# Nanobody replacements against a DUF6883 domain-containing protein

An arginine stood out at the site on the target, a DUF6883 domain-containing protein from Betaproteobacteria. It sat on a strand near a proline-bearing loop and a patch of hydrophobic side chains. Nothing here was measured; every structure and outcome was predicted.

Target sequence: MAAEMLPGVECAQVERRKVLDYLLATAHPDGGPKARFFLARGARADAWETFANILIEHARRNPVVGVRDDPQGRARLFQIDCRVPMPDDSAPCIRTVWELRKGAACPRLVTAYPAV

Starting nanobody: QVQLQESGGGLVQPGGSLRLSCAASGLDFEISEIGWFRQAPGKEREFVAMISIALDSTDYADSVKGRFTISRDNGKNTVYLQMDSLKPEDTAVYYCAAGEINFRGRYYNEEDFSWGQGTQVTVSS

Structure prediction before any mutation:
Amino acid sequence: MAAEMLPGVECAQVERRKVLDYLLATAHPDGGPKARFFLARGARADAWETFANILIEHARRNPVVGVRDDPQGRARLFQIDCRVPMPDDSAPCIRTVWELRKGAACPRLVTAYPAV
Amino acid sequence: QVQLQESGGGLVQPGGSLRLSCAASGLDFEISEIGWFRQAPGKEREFVAMISIALDSTDYADSVKGRFTISRDNGKNTVYLQMDSLKPEDTAVYYCAAGEINFRGRYYNEEDFSWGQGTQVTVSS
Repeated sequence: MAAEMLPGVECAQVERRKVLDYLLATAHPDGGPKARFFLARGARADAWETFANILIEHARRNPVVGVRDDPQGRARLFQIDCRVPMPDDSAPCIRTVWELRKGAACPRLVTAYPAV
Repeated sequence: QVQLQESGGGLVQPGGSLRLSCAASGLDFEISEIGWFRQAPGKEREFVAMISIALDSTDYADSVKGRFTISRDNGKNTVYLQMDSLKPEDTAVYYCAAGEINFRGRYYNEEDFSWGQGTQVTVSS
């Protein structure tokens, strides 16, 4: 099978709030464990755009491994695994999840976390 | 462990309203589907409403469209079912159900859900 890549990855979007208020927010009840994982690998909240670009790079270099359609056809989710270089010179296996709404050109990050 | 705590059931007259709540923990809320099923005596459990957090989308059974609204609390892992214009045929035990999105391309898969204990809704004169 040909590798399927995230549609629209060239303009993929990572919201500042997703990074600062969730993915790198150690006090967030659901995001805290994710934040500890990424911060331990050199992600920095004061350089949130660098971290956002790492997540976009993850989507550029790794194939789509799962797809979920909204039952009403308004959006599609894409699951992308695995490795991405982190600032501590590691290359952990992470999962990123992206949403592409019908009619939109650019996907938006939903979440990111270690993929075992 | 996924834990689902339901509340808000009770007795109400036809045409009345109730609001059910489901507080969820132990799941990755951002990639979860959370919703409601119901089971009337002698009947199979049936789908009522679902919200997909990641897709920011809702889905409803035809029998409740226009009368029931599913929503989530901003900043809390709580999902609500607002039930308006209640009818006797809405009488059932209502179950909160939740699971992570199934990335096999289709719809939520009930077999993978965690379930709450149920809350009784009775619509009677």

That arginine, target R68, formed a salt bridge with binder E33 in CDR1. In CDR3, binder F103 lay across target G66, V67, R68, L77, Q79 and V97, with a backbone hydrogen bond to V67. CDR2 met target L77 and the loop around D70.

## Trial 1: S52I/R104K

Where S52I/R104K was made, predicted affinity climbed. In CDR2, S52 had lacked a steady partner, whereas I52 rested against target P71, plausibly a good nonpolar match. CDR3 position 104 only grazed target V67 before and after. The replacements were not tested separately, and both entered the working design.

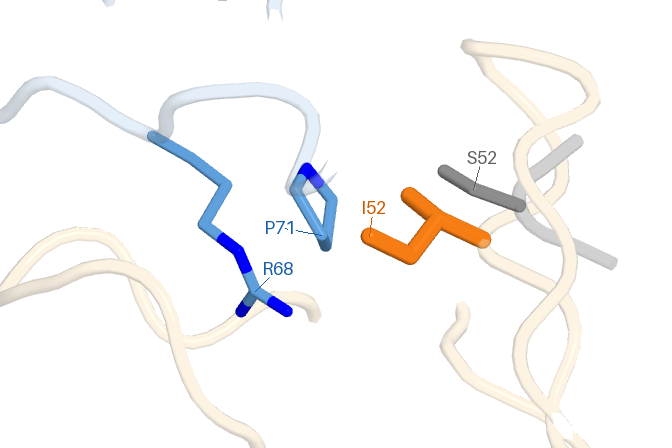
S52I near target R68 and P71, with the old side chain gray, the new one orange and target residues blue. In every panel, a dashed line is a polar contact in that particular model; the text goes by what most predictions agree on, which may be fewer bonds.

## Trial 2: E33Y/F103N/R106W

Predicted binding after E33Y/F103N/R106W was far worse than that of the working design, and the binder could not be placed reliably. The trial removed the charge paired with target R68 and the ring covering the target strands, and replaced binder R106, which had touched target R68 and P71. Any of these could have been responsible.

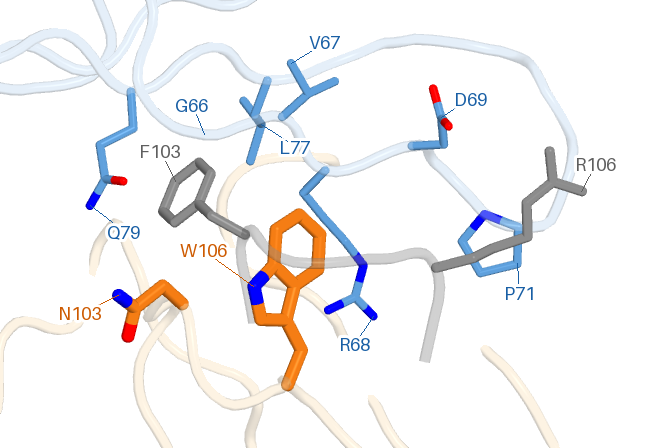
F103N/R106W laid onto the earlier pose, near target V67, R68, P71 and L77.

## Trial 3: R106P/Y107R

The binder bearing R106P/Y107R was predicted to engage the target more tightly than the working design, and both CDR3 replacements were kept. Position 106 gave up its backbone hydrogen bond to target R68 and its contact with P71, while position 107 stayed marginal. Binder D59 now met target P71. Proline may have favorably restrained the loop, but the contacts did not clearly explain the gain.

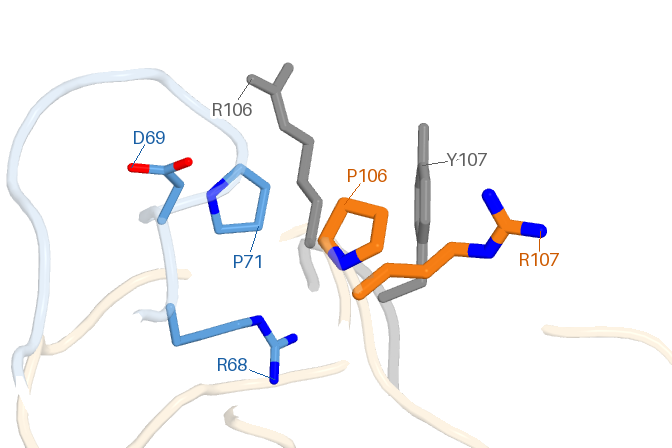
R106P/Y107R near target R68, D69 and P71.

## Trial 4: E30R/F103K

E30R/F103K was flagged by the prediction as probably far looser than the working design, with no dependable placement. Binder E30 had formed a salt bridge with target K18, which arginine could repel. Lysine at 103 would put a charge where the ring had covered target L77 and V97.

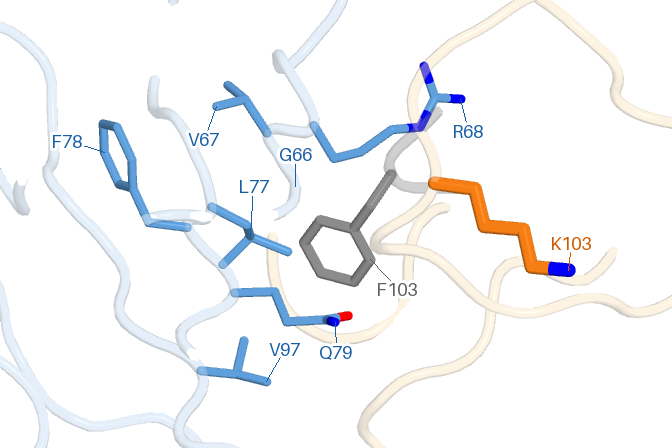
F103K near target V67, R68, L77 and V97.

## Trial 5: E30S/I101T

The predicted affinity conferred by E30S/I101T roughly equaled that of the working design, which stayed unchanged. In CDR1, position 30 traded its salt bridge to target K18 and packing against Y22 and V110 for hydrogen bonds to Y22 and K34. In CDR3, T101 kept contact with target R68 but lost L77. Gains and losses may have canceled.

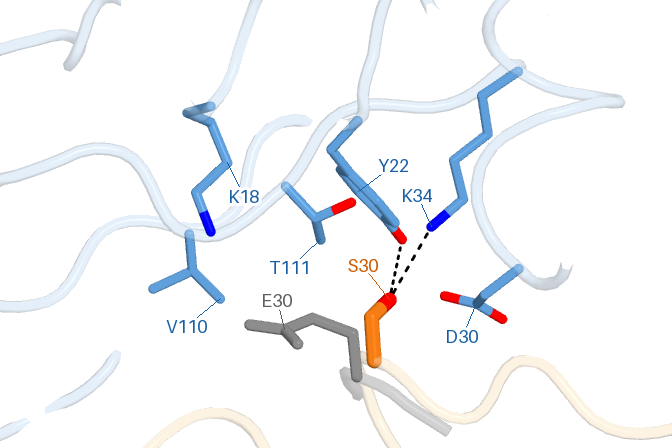
E30S near target K18, Y22 and K34.

## Trial 6: I52W/G105Q/Y108N

There was reason to expect that I52W/G105Q/Y108N made binding much weaker. Yet W52 still met target P71, Q105 stayed peripheral, and N108 gained a hydrogen bond to target R68. Binder D59 lost target P71, but it had also done so in trial 5, so the contacts left the drop unexplained.

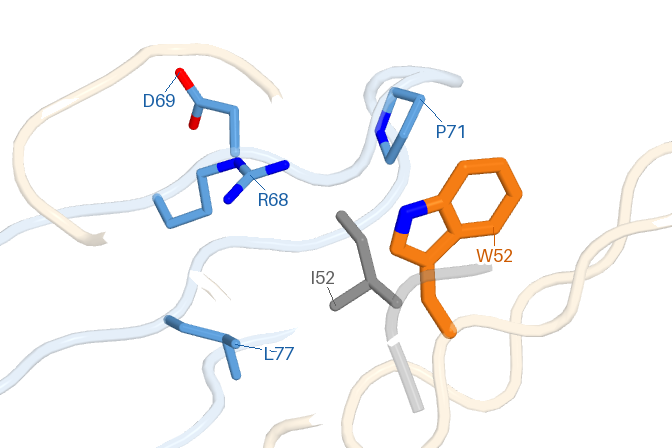
I52W near target R68, P71 and L77.

## Trial 7: E30S/I101T/G105S

Where E30S/I101T/G105S was made, computed affinity rose, and all three replacements were carried forward. Binder S30 again hydrogen-bonded to target Y22 and K34, adding a backbone hydrogen bond to target D30 and contact with T111. Only G105S distinguished this trial from trial 5, so it apparently tipped the balance. Since S105 merely brushed target R68, it may have acted through the shape of CDR3.

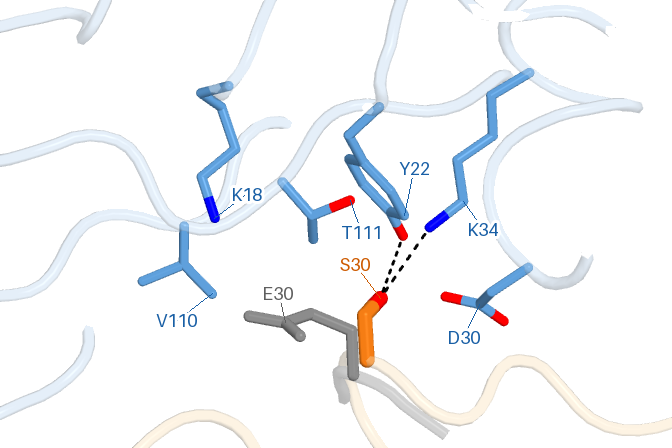
E30S near target Y22, D30, K34 and T111.

## Trial 8: A54M/E100S

Modelled binding after A54M/E100S was better than that of the working design, and the pair was adopted. In CDR2, A54 had reached only target L77, while the longer M54 extended to V97 and V110. In CDR3, position 100 lost a salt bridge with target R95. Fuller hydrophobic coverage was a plausible cause, though neither replacement was tried alone.

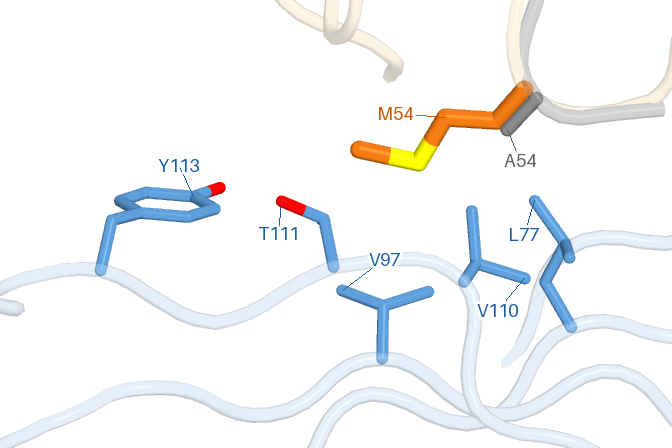
A54M near target L77, V97 and V110.

## Trial 9: L55F/D59Q/S105L

The binder bearing L55F/D59Q/S105L was predicted to hold the target far less tightly than the working design. In CDR2, L55 had touched target D70 and L77; F55 spread further along the loop, and Q59 retained target P71. L105 had no lasting contact, and binder S30 lost its packing against target Y22. The wider footprint offered no clear reason for the decline.

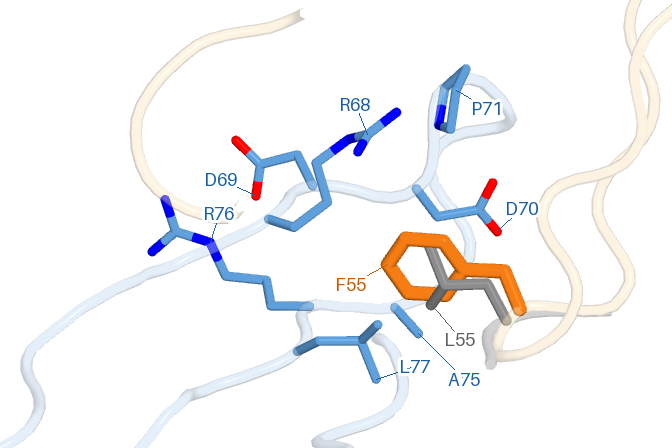
L55F near target D70, P71, A75 and L77.

## Trial 10: E33D/I52K/F103H

E33D/I52K/F103H came out of the computation as probably far looser than the working design, and its position on the target was uncertain. The shorter D33 might have fallen short of target R68, K52 put charge where isoleucine had met target P71, and H103 offered the strands a smaller, more polar ring.

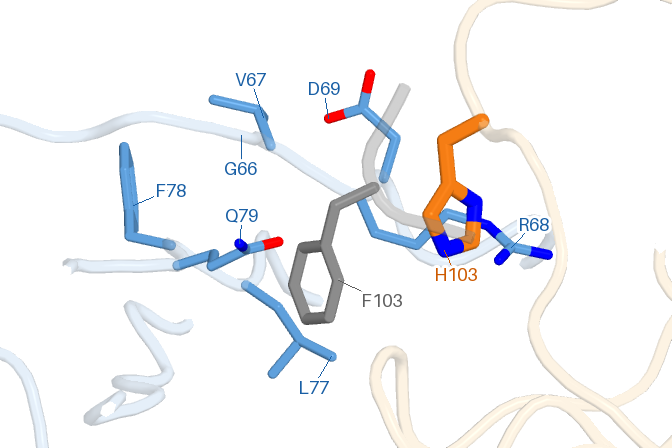
F103H laid onto the earlier pose, near target V67, R68, L77 and Q79.

## Trial 11: I31R/Y108F

The expected affinity conferred by I31R/Y108F trailed far behind that of the working design. In CDR1, I31 had leaned on target Y113, but R31 found no stable partner, and nearby F29 lost its backbone hydrogen bond to target D30. This disturbance may have outweighed the new contact between binder F108 and target P71.

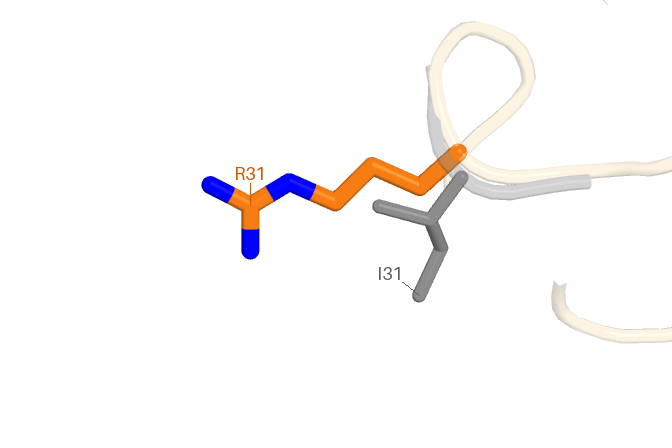
I31R, with the old binder laid onto the new pose.

## Trial 12: M54R/L55V

There was reason to expect that M54R/L55V weakened binding greatly, and no trustworthy complex emerged. Arginine probably suited the nonpolar target L77, V97 and V110 poorly, and valine may have lacked leucine's reach toward target D70 and L77.

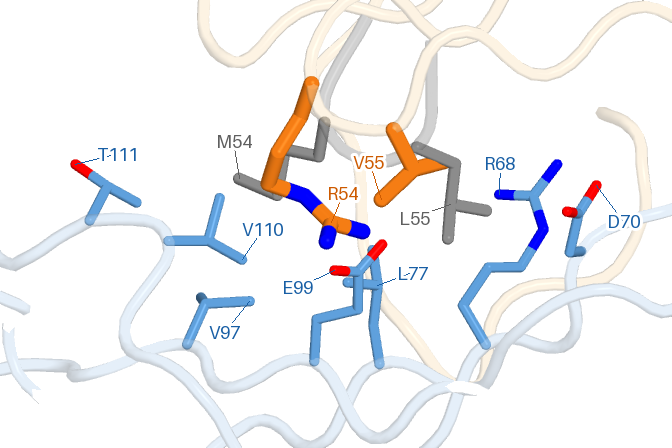
M54R/L55V laid onto the earlier pose, near target D70, L77, V97 and V110.

## Trial 13: L27I/E33Q/T101A

Where L27I/E33Q/T101A was made, predicted affinity fell steeply, and the binding geometry was unresolved. Binder L27 had been marginal, but E33 and T101 had both engaged target R68. Neutralizing one and shortening the other plausibly undermined that grip.

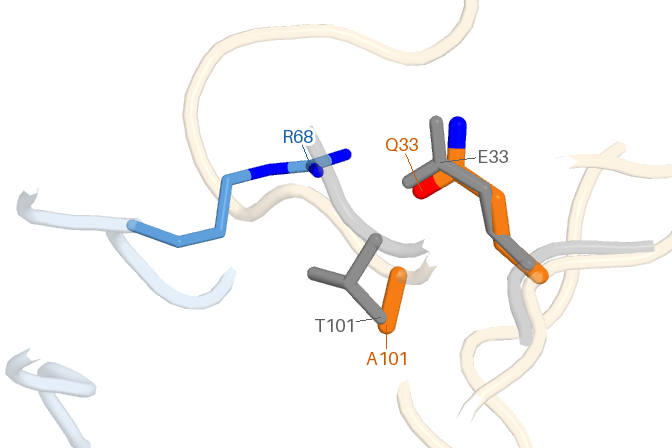
E33Q/T101A laid onto the earlier pose, near target R68.

## Trial 14: L27Q/S30T

Computed binding after L27Q/S30T was much worse than that of the working design. The binder took a different pose, in which Q27 skimmed target P33 and T30 met target Y113, without the hydrogen bonds to Y22 and K34. Threonine's extra methyl may have fitted poorly, though L27Q could also have contributed.

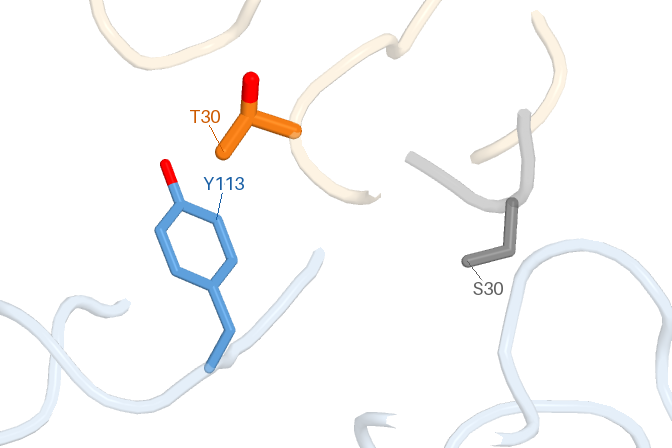
S30T near target Y113, with the old binder laid onto the new pose.

## Trial 15: M54I/N102W

The binder bearing M54I/N102W was expected to engage the target much less tightly than the working design. I54 still reached target L77, V97 and V110, and W102 in CDR3 kept the backbone hydrogen bond to target R68. Apart from binder F29 losing its bond to target D30, the contacts gave little explanation.

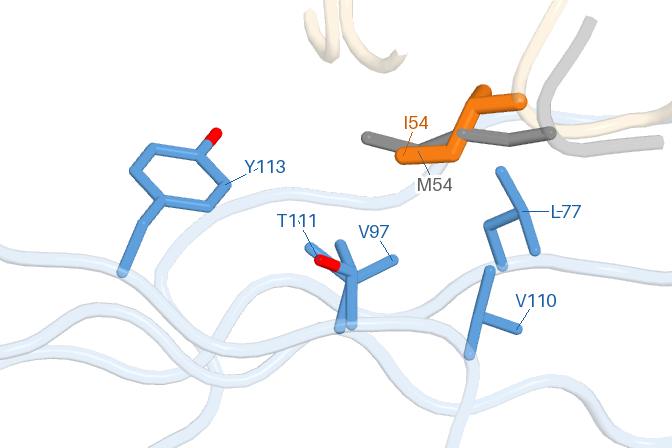
M54I near target L77, V97 and V110.

## Trial 16: S30N/I52F/S57W

S30N/I52F/S57W was flagged by the prediction as probably far looser than the working design. N30 lacked the hydrogen bonds to target Y22 and K34, and W57 exchanged a hydrogen bond to target D70 for broad contact with the loop. The pose shifted, with F52 meeting target L77 while binder M54 left target L77 and V97. Added bulk may have displaced CDR2.

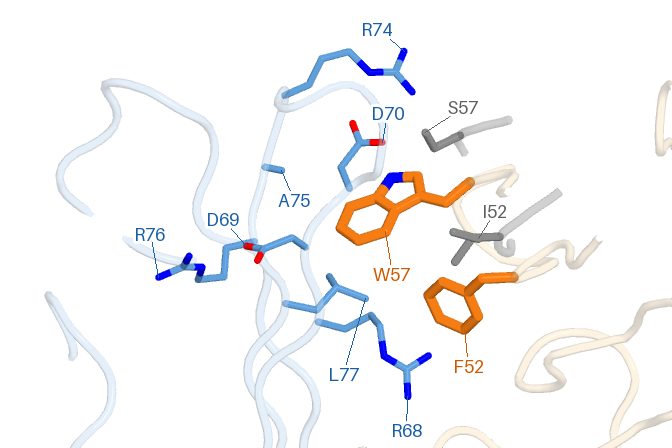
I52F/S57W near target R68, D70 and L77.

## The resulting design

The best design was that of trial 8, carrying E30S/S52I/A54M/E100S/I101T/R104K/G105S/R106P/Y107R. Its predicted binding was far better than that of the starting nanobody, and its interface was modelled with confidence.

Final sequence: QVQLQESGGGLVQPGGSLRLSCAASGLDFSISEIGWFRQAPGKEREFVAMIIIMLDSTDYADSVKGRFTISRDNGKNTVYLQMDSLKPEDTAVYYCAAGSTNFKSPRYNEEDFSWGQGTQVTVSS

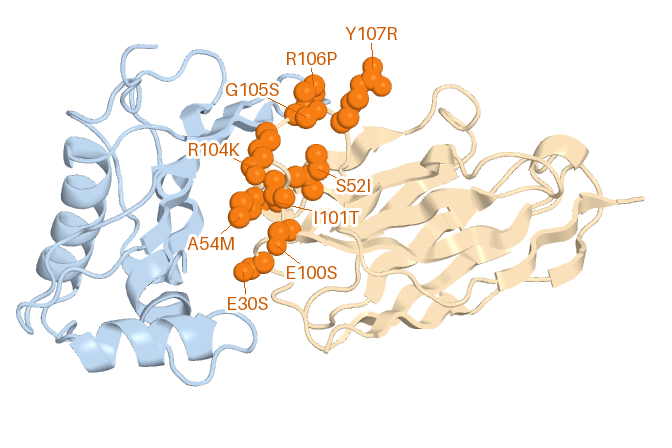
The final complex, with the target pale blue, the binder pale orange and side chains that differ from the start as orange spheres.

## What the target wanted

The predictions favored surrounding target R68 with binder E33, T101 and the backbone of N102, while F103 covered the adjacent strand surface. Every trial that replaced E33 or F103 lost a reliable pose, although each included other replacements.

They also favored nonpolar side chains of moderate size: binder I52 on target P71, M54 across target L77, V97 and V110, L55 beside target L77, and I31 on target Y113. Small hydrogen-bonding serines suited binder position 30, facing target Y22 and K34, and position 57, facing target D70. At the interface edge, binder S105 and P106 accompanied gains despite little contact.

The changes to avoid, judging from combined replacements, were positive charge at binder positions 31, 52, 54 and 103, and large aromatics at 52, 55 and 57. Extra contact alone did not ensure better predicted binding.